Student: What surface does this antibody Fv cover on its target, a DUF2513 domain-containing protein from Rhodobacterales?

The target sequence is MNRDLERIRSILLECEASSEERFEPSSARFSDFDRYQIKLMAQAGLLMFPTVKVRPDAGHLERGLARWLEQPFSITWAGHDYLDAVRDQGVWDKTKSAVAETGGSASLEIVKALALGFLKKKISQHTGIEL

The starting design is VH: QVQLVQSGAEVKKPGSSVKVSCKASGGIFKTAIIHWVRQAPGQGLEWMGIIFIVVRKAYYNQRFKGRVTITADESTSTAYMELSSLRSEDTAVYYCARNDYDSDIVGAIPVWGQGTLVTVSS VL: DIVMTQTPLSLSVTPGQPASISCRSSQSLVDSEGRNTLHWYLQKPGQSPQLLIYEGSNRFSGVPDRFSGSGSGTDFTLKISRVEAEDVGVYYCMQGHTDPVTFGQGTKLEIK

Here is the predicted structure of the unmutated complex.
Amino acid sequence: MNRDLERIRSILLECEASSEERFEPSSARFSDFDRYQIKLMAQAGLLMFPTVKVRPDAGHLERGLARWLEQPFSITWAGHDYLDAVRDQGVWDKTKSAVAETGGSASLEIVKALALGFLKKKISQHTGIEL
Amino acid sequence: QVQLVQSGAEVKKPGSSVKVSCKASGGIFKTAIIHWVRQAPGQGLEWMGIIFIVVRKAYYNQRFKGRVTITADESTSTAYMELSSLRSEDTAVYYCARNDYDSDIVGAIPVWGQGTLVTVSS
Amino acid sequence: DIVMTQTPLSLSVTPGQPASISCRSSQSLVDSEGRNTLHWYLQKPGQSPQLLIYEGSNRFSGVPDRFSGSGSGTDFTLKISRVEAEDVGVYYCMQGHTDPVTFGQGTKLEIK
């Protein structure tokens, strides 16, 4: 299964629209493909599992992630910052076009930076204030 | 429906400060762009500044030279404007007003609070 | 700062007659997207301002079609084809092109 930036964004939007603070990966709302995206988001720091910790030891990671399907997750501060950059559909469409022009693949940091640039330009149109 | 409700009228002494609140309801507060505009009695509209909630940045009309501080609390969906070193010429109705950056209406201000009268007298 | 100059500053109109208000800016209000960043507001007596026209010519939701905006660049006009009693108040133009945001002085419309 591949990383899907479109589905990652839509999962974050669904979670934000919910009144729930924590979400079950095994919920019927998520497919196996979605659970793979959730795993990738957690590895990238966009989500956290409160009962699963990643040890900072060089070259060694805690294997507690094997049970992540049994644990609820929540959106991290970094996950909210990412969503804030990519939430707007117009901003997201421009971001996808920019990613496609560079070969169709980009890191989450690059995607966020592109989206934030387009967002700041959109905001600046309201008063001419450069962000 | 997006609505803005402001705090009540205040009477202040010269040299003091005032902090006006602006509670937003409806819509998504994170996308809000909130302006502060004042109107002295019998006078026109004067722009004081703006806050962009998503980037958590405020910008000010240089005419106020650091006397204005605009902040927001996302947990209560409330913006604040504080004006310090008050003088009698600061007597005015203070408005908060809102657009959203994802709106089809670019640069205009479709939603206005009811206004807050601040009277500065000795 | 962009100076916004409205004319006339006061207008007395017989009900059913047209009205026209001019707004001139000291600089072009065309943004990098080609939009006229000029907007019109009405402040009825004792009320907050309300948006009438945005981006020079677009009527805001719920605004009667007797209100129209025209112009481009530095010269803009608000027209009311047939003035009604509910149109009484002060009309402001506003530019959102350049920091700081600035308003015209206002045009007071009265019924005679």
């Amino acid at each position: 299964m591949n990383r899907d930036l479109e589905r990652i964004r839509s999962i974050l939007l669904e979670c934000e629209a919910s009144s729930e603070e924590r979400f079950e990966p095994s919920s019927a709302r998520f497919s196996d493909f979605d659970r793979y995206q959730i795993k990738l988001m957690a590895q990238a720091g966009l989500l956290m599992f409160p009962t699963v910790k990643v040890r900072p030891d060089a070259g060694h990671l805690e294997r507690g992630l094997a049970r992540w399907l049994e644990q609820p997750f929540s959106i991290t501060w970094a996950g909210h910052d990412y969503l804030d950059a990519v939430r707007d559909q117009g901003v997201w469409d421009k971001t996808k076009s920019a990613v496609a022009e560079t070969g169709g693949s980009a890191s989450l940091e690059i995607v966020k930076a592109l989206a934030l640039g387009f967002l700041k330009k959109k905001i600046s149109q309201h008063t001419g204030i450069e962000l | 429906q997006v609505q803005l409700v402001q705090s009540g009228a205040e009477v202040k002494k010269p040299g003091s400060s005032v902090k006006v609140s602006c509670k937003a309801s409806g819509g998504i507060f994170k996308t809000a762009i909130i302006h502060w505009v004042r109107q002295a009695p019998g006078q026109g509209l004067e722009w004081m500044g703006i806050i962009f909630i998503v980037v958590r940045k405020a910008y000010y009309n240089q005419r106020f030279k650091g006397r204005v501080t605009i902040t927001a609390d996302e947990s209560t969906s409330t913006a604040y404007m504080e004006l310090s070193s008050l003088r009698s010429e600061d007597t005015a109705v203070y408005y908060c007003a809102r657009n959203d950056y994802d709106s089809d209406i670019v640069g205009a201000i479709p939603v206005w609070g009811q206004g807050t009268l601040v009277t500065v007298s000795s | 700062d962009i100076v916004m100059t409205q004319t006339p500053l006061s207008l007395s109109v017989t009900p059913g007659q047209p009205a026209s208000i001019s707004c001139r800016s000291s600089q072009s209000l065309v943004d990098s997207e080609g939009r006229n960043t000029l907007h019109w507001y009405l402040q009825k007596p004792g009320q907050s301002p309300q948006l009438l026209i945005y981006e020079g010519s677009n009527r805001f939701s719920g605004v009667p079609d007797r209100f129209s905006g025209s112009g481009s660049g530095t010269d803009f006009t608000l027209k009311i084809s047939r003035v009604e009693a509910e149109d009484v108040g002060v009309y402001y133009c506003m530019q959102g092109h350049t920091d700081p945001v600035t308003f015209g002085q206002g045009t007071k419309l009265e019924i005679k």

Tutor: It covers helices and adjoining loops, where an acidic patch lies beside a partly hydrophobic stretch near the target's C-terminus. The structures and outcomes here all come from computation, not from measurement. Residues are numbered sequentially along each chain, without an antibody numbering scheme.

Student: What does the first round's mutation, heavy-chain K30Y in CDR-H1, do?

Tutor: It is predicted to bind far worse than the start. Heavy-chain K30 lies against target D84 and forms a salt bridge with it, whereas the tyrosine variant cannot be placed reliably on the target. Losing the charge pair is a plausible cause, and the lysine stays.

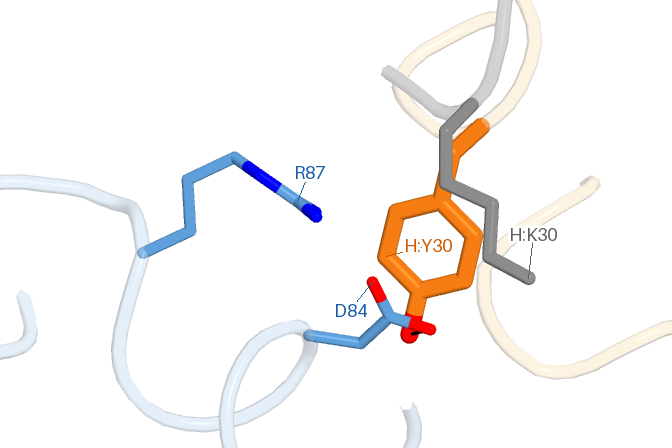
Heavy-chain K30Y is shown with target D84 and R87, with the old side chain gray, the new one orange and target residues blue. The close-ups each come from a single predicted structure, whose polar contacts are dashed; the text goes by what most predictions agree on, which may be fewer bonds.

Student: What about heavy-chain I33L/D102S, in CDR-H1 and CDR-H3?

Tutor: Predicted affinity rises, making this the best design so far. Leucine rests against target H126, as isoleucine did. Heavy-chain D102 held a negative charge near target D88, while the neutral serine only grazes target D88 and K122. Relief of repulsion may explain the gain, but neither mutation is tested alone, so both carry forward with the credit unassigned.

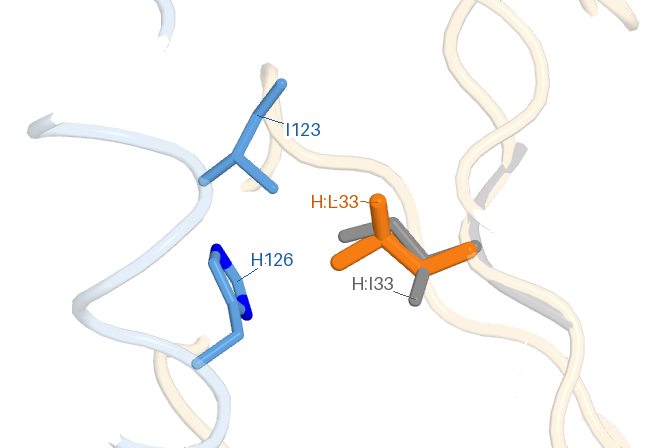
Heavy-chain I33L is shown with target I123 and H126.

Student: How does heavy-chain V55L, in CDR-H2, fare on that background?

Tutor: The calculation favors it, and it is kept. Valine hardly reaches target L131, but leucine, longer by a carbon, settles against both I123 and L131. The extra reach probably covers more of this hydrophobic surface.

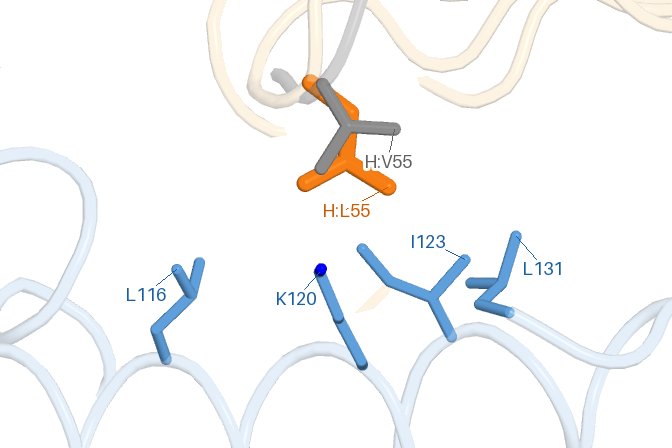
Heavy-chain V55L is shown with target L116, K120, I123 and L131.

Student: And heavy-chain V106H/light-chain D99V, in CDR-H3 and CDR-L3?

Tutor: Predicted affinity is about the same, so neither is adopted. Histidine meets target Q125 and H126 as valine did, and light-chain position 99 touches target I129 either way. Backbone hydrogen bonds from CDR-H3 to target H126 rearrange, with new ones from heavy-chain S103 and I105, while heavy-chain L55 loses target L131. These changes may offset one another.

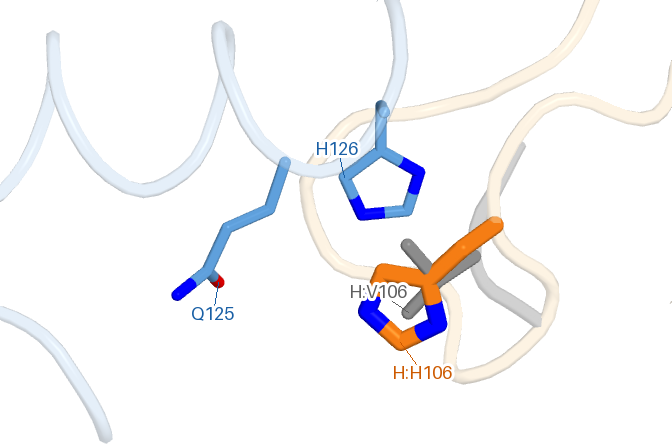
Heavy-chain V106H is shown with target Q125 and H126.

Student: What happens with light-chain G96F, in CDR-L3?

Tutor: It is predicted to destabilize the complex, so glycine remains. The glycine only skims target H126, T127 and G128. Phenylalanine presses against T127 and I129, but heavy-chain V106 loses its contact with target Q125. The ring may disturb the neighboring loop's fit by more than its own contacts repay.

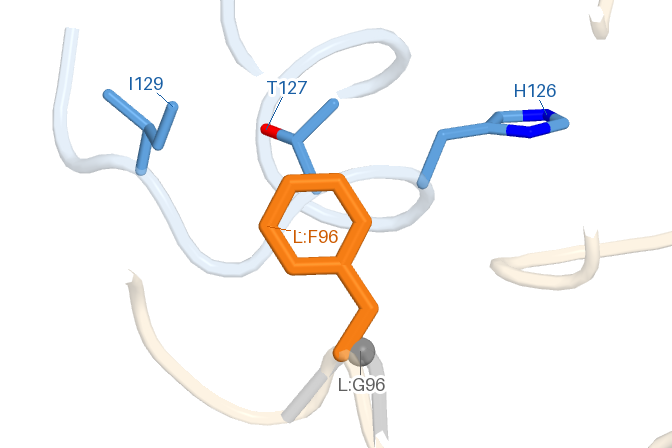
Light-chain G96F is shown with target H126, T127 and I129.

Student: How does heavy-chain F52M, in CDR-H2, compare?

Tutor: It is predicted to bind better and joins the best design so far. Methionine retains phenylalanine's contacts with target I123 and L131 but gives up T127, which heavy-chain I50 now touches. Light-chain D99 gains a backbone hydrogen bond with target G128, although heavy-chain N99 and G107 lose hydrogen bonds to target H126. A flexible hydrophobic side chain seems to fit here more easily than a rigid ring.

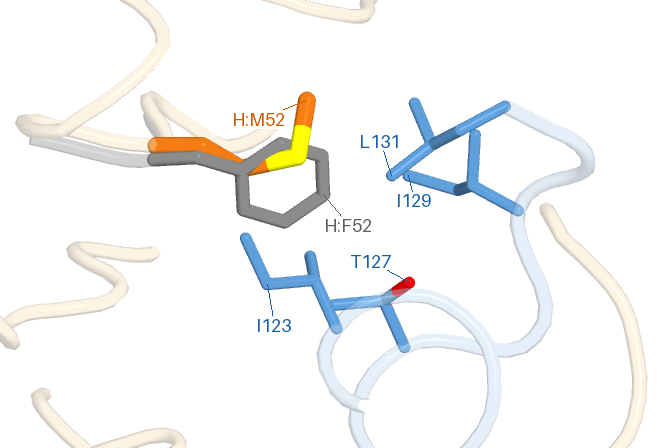
Heavy-chain F52M is shown with target I123, T127, I129 and L131.

Student: What does heavy-chain G107I do in CDR-H3?

Tutor: Predicted affinity falls, and the mutation is dropped. Glycine brushes target H126, while isoleucine finds no lasting contact with the target. Heavy-chain L33 picks up target I123, but heavy-chain Y101 loses its backbone hydrogen bond to H126. A bulky, branched residue may distort this loop.

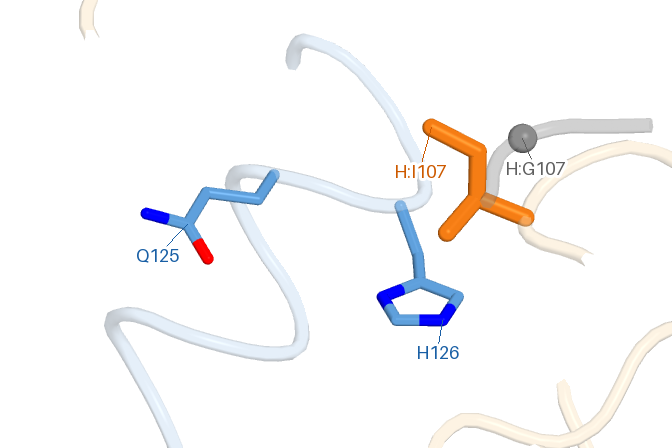
Heavy-chain G107I is shown with target Q125 and H126.

Student: And heavy-chain M52Y, back in CDR-H2?

Tutor: The calculation strongly disfavors it, so methionine stays. Tyrosine still contacts target I123 and L131 and adds a hydrogen bond to T127. Heavy-chain N99 and G107 regain their bonds to target H126, but heavy-chain Y101 loses its own. The contact of heavy-chain I50 with target T127 also goes, as does the bond from light-chain D99 to target G128. Much of this resembles the phenylalanine arrangement, and the hydroxyl may be costly to bury as well.

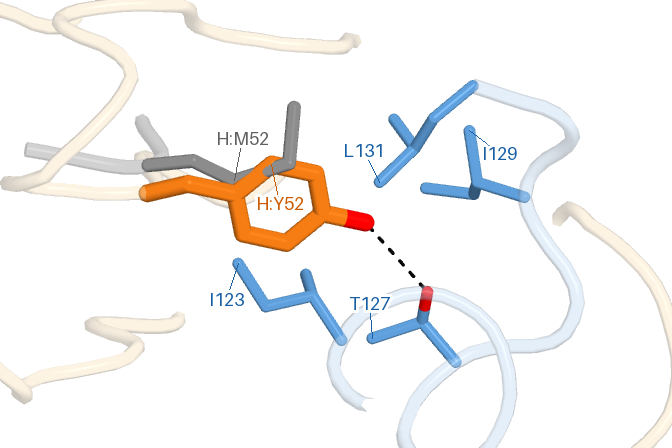
Heavy-chain M52Y is shown with target I123, T127, I129 and L131.

Student: What comes of heavy-chain Y101N, in CDR-H3?

Tutor: Predicted affinity falls sharply, and tyrosine is retained. The tyrosine lies across target D88, L119 and I123, with a backbone hydrogen bond to H126. Asparagine keeps I123 and that bond and adds a backbone bond to target K122, but loses D88 and L119. Heavy-chain N99 and I105 also gain bonds to H126. Extra hydrogen bonds apparently cannot replace the ring's broad packing.

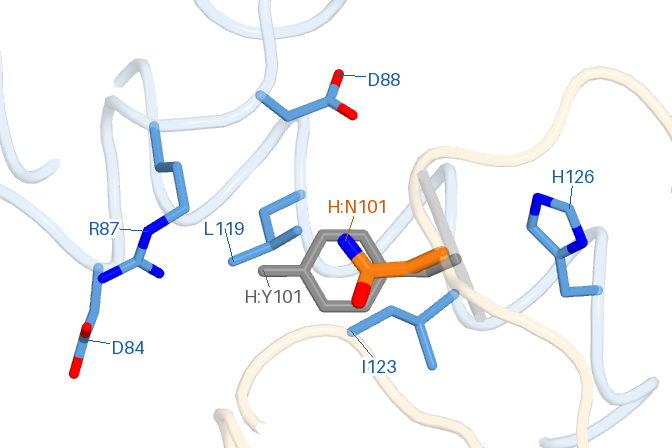
Heavy-chain Y101N is shown with target D84, R87, D88, L119, I123 and H126.

Student: How about heavy-chain Y59F, in CDR-H2?

Tutor: It is predicted to bind about as well as the best design so far, which stands. Either ring lies against target I129 and L131, and heavy-chain M52 gains a contact with target T127. The hydroxyl appears to matter little here.

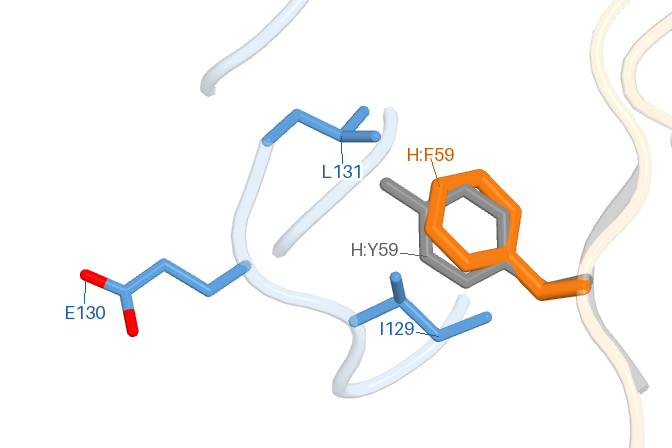
Heavy-chain Y59F is shown with target I129, E130 and L131.

Student: What does the round with heavy-chain T31A, in CDR-H1, show?

Tutor: The calculation has no real preference, so threonine stays. It makes only glancing contact with target R87, and alanine has no consistent partner. Heavy-chain I105 gains a backbone hydrogen bond to target H126 without evident benefit. Position 31 seems peripheral.

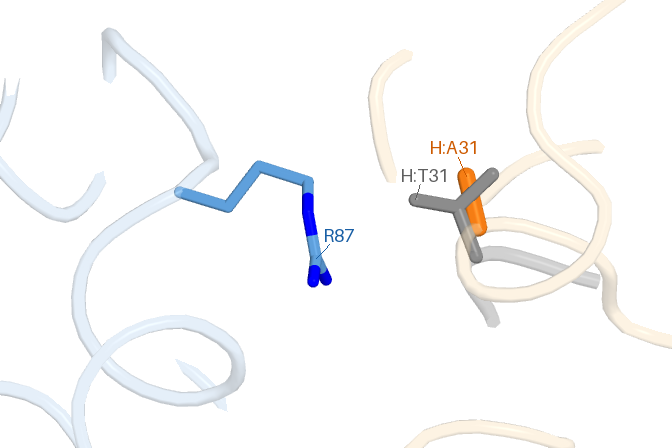
Heavy-chain T31A is shown with target R87.

Student: And heavy-chain Y101K, in CDR-H3?

Tutor: It is predicted to destabilize the complex greatly and is set aside. The binder adopts a different pose, without tyrosine's contacts to target D88, L119, I123 and H126. Lysine instead forms a salt bridge with target E24, hydrogen bonds to the backbone of W68, and leans on W68 and P72. Together with the asparagine result, this suggests that the ring anchors the original interface.

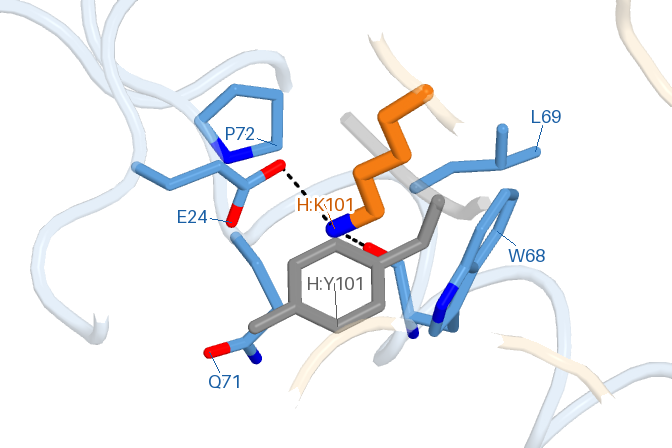
Heavy-chain Y101K is shown with target E24, W68, L69, Q71 and P72, with the old binder laid onto the new pose.

Student: What about heavy-chain G107A, in the same loop?

Tutor: Predicted affinity holds roughly level, and glycine is kept. Alanine sits more fully against target H126. Heavy-chain Y101 also packs against H126, heavy-chain N99 bonds to its backbone, and heavy-chain L33 reaches target T127, yet these added contacts bring no clear gain. The position seems to have room for a methyl group, though not for isoleucine.

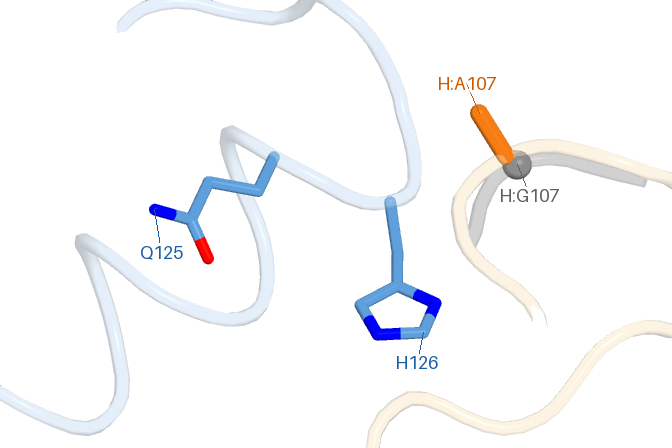
Heavy-chain G107A is shown with target Q125 and H126.

Student: How does light-chain H97S, in CDR-L3, turn out?

Tutor: The predicted stability of the complex is essentially unchanged, so histidine remains. Both residues just brush target G128. Heavy-chain L55 gains target K120, while heavy-chain Y59 loses target L131 and light-chain D99 loses its bond to G128. The side chain at position 97 probably contributes little.

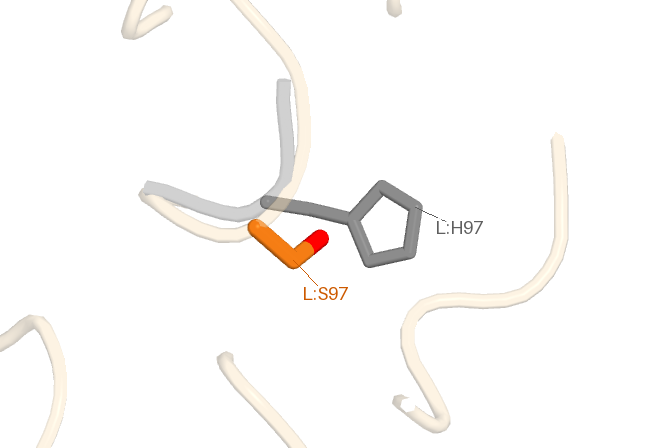
Light-chain H97S is shown, with no target residue close enough to be drawn.

Student: Which design is best overall?

Tutor: The one carrying heavy-chain I33L/F52M/V55L/D102S. It is predicted to bind far better than the start, and its interface is modelled with confidence.

Its sequence is VH: QVQLVQSGAEVKKPGSSVKVSCKASGGIFKTALIHWVRQAPGQGLEWMGIIMIVLRKAYYNQRFKGRVTITADESTSTAYMELSSLRSEDTAVYYCARNDYSSDIVGAIPVWGQGTLVTVSS VL: DIVMTQTPLSLSVTPGQPASISCRSSQSLVDSEGRNTLHWYLQKPGQSPQLLIYEGSNRFSGVPDRFSGSGSGTDFTLKISRVEAEDVGVYYCMQGHTDPVTFGQGTKLEIK

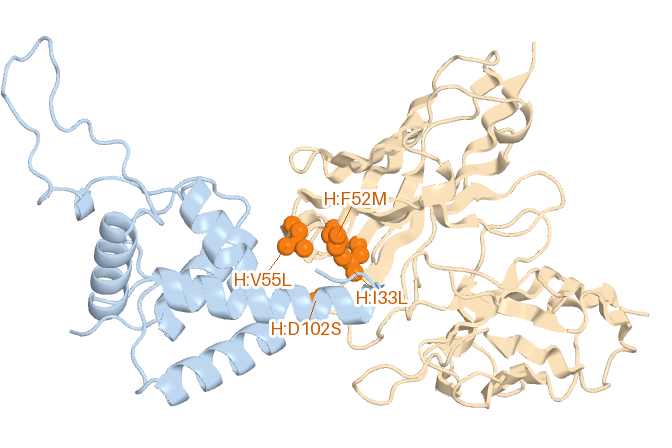
The whole final complex is shown with the target pale blue, the binder pale orange and side chains that differ from the start as orange spheres.

Student: So what does this target want from a binder?

Tutor: The predictions favor positive charge facing the acidic patch, where heavy-chain K30 pairs with target D84 and heavy-chain R56, never varied here, with D81. Neutral heavy-chain S102 near target D88 is favored in combination with heavy-chain L33.

Across target L119, I123, I129 and L131, they favor well-fitted hydrophobic groups from the heavy chain: the ring of Y101, flexible methionine at 52, leucine at 55, and tyrosine or phenylalanine at 59. Heavy-chain L33, Y101 and V106 surround target H126, while light-chain D99 bonds to the backbone of target G128.

They disfavor tyrosine at heavy-chain 30, rings at heavy-chain 52, especially tyrosine, and trading heavy-chain Y101 for asparagine or lysine. Heavy-chain 107 and light-chain 96 are predicted to do best when small, and added hydrogen bonds do not appear to make up for poorer packing.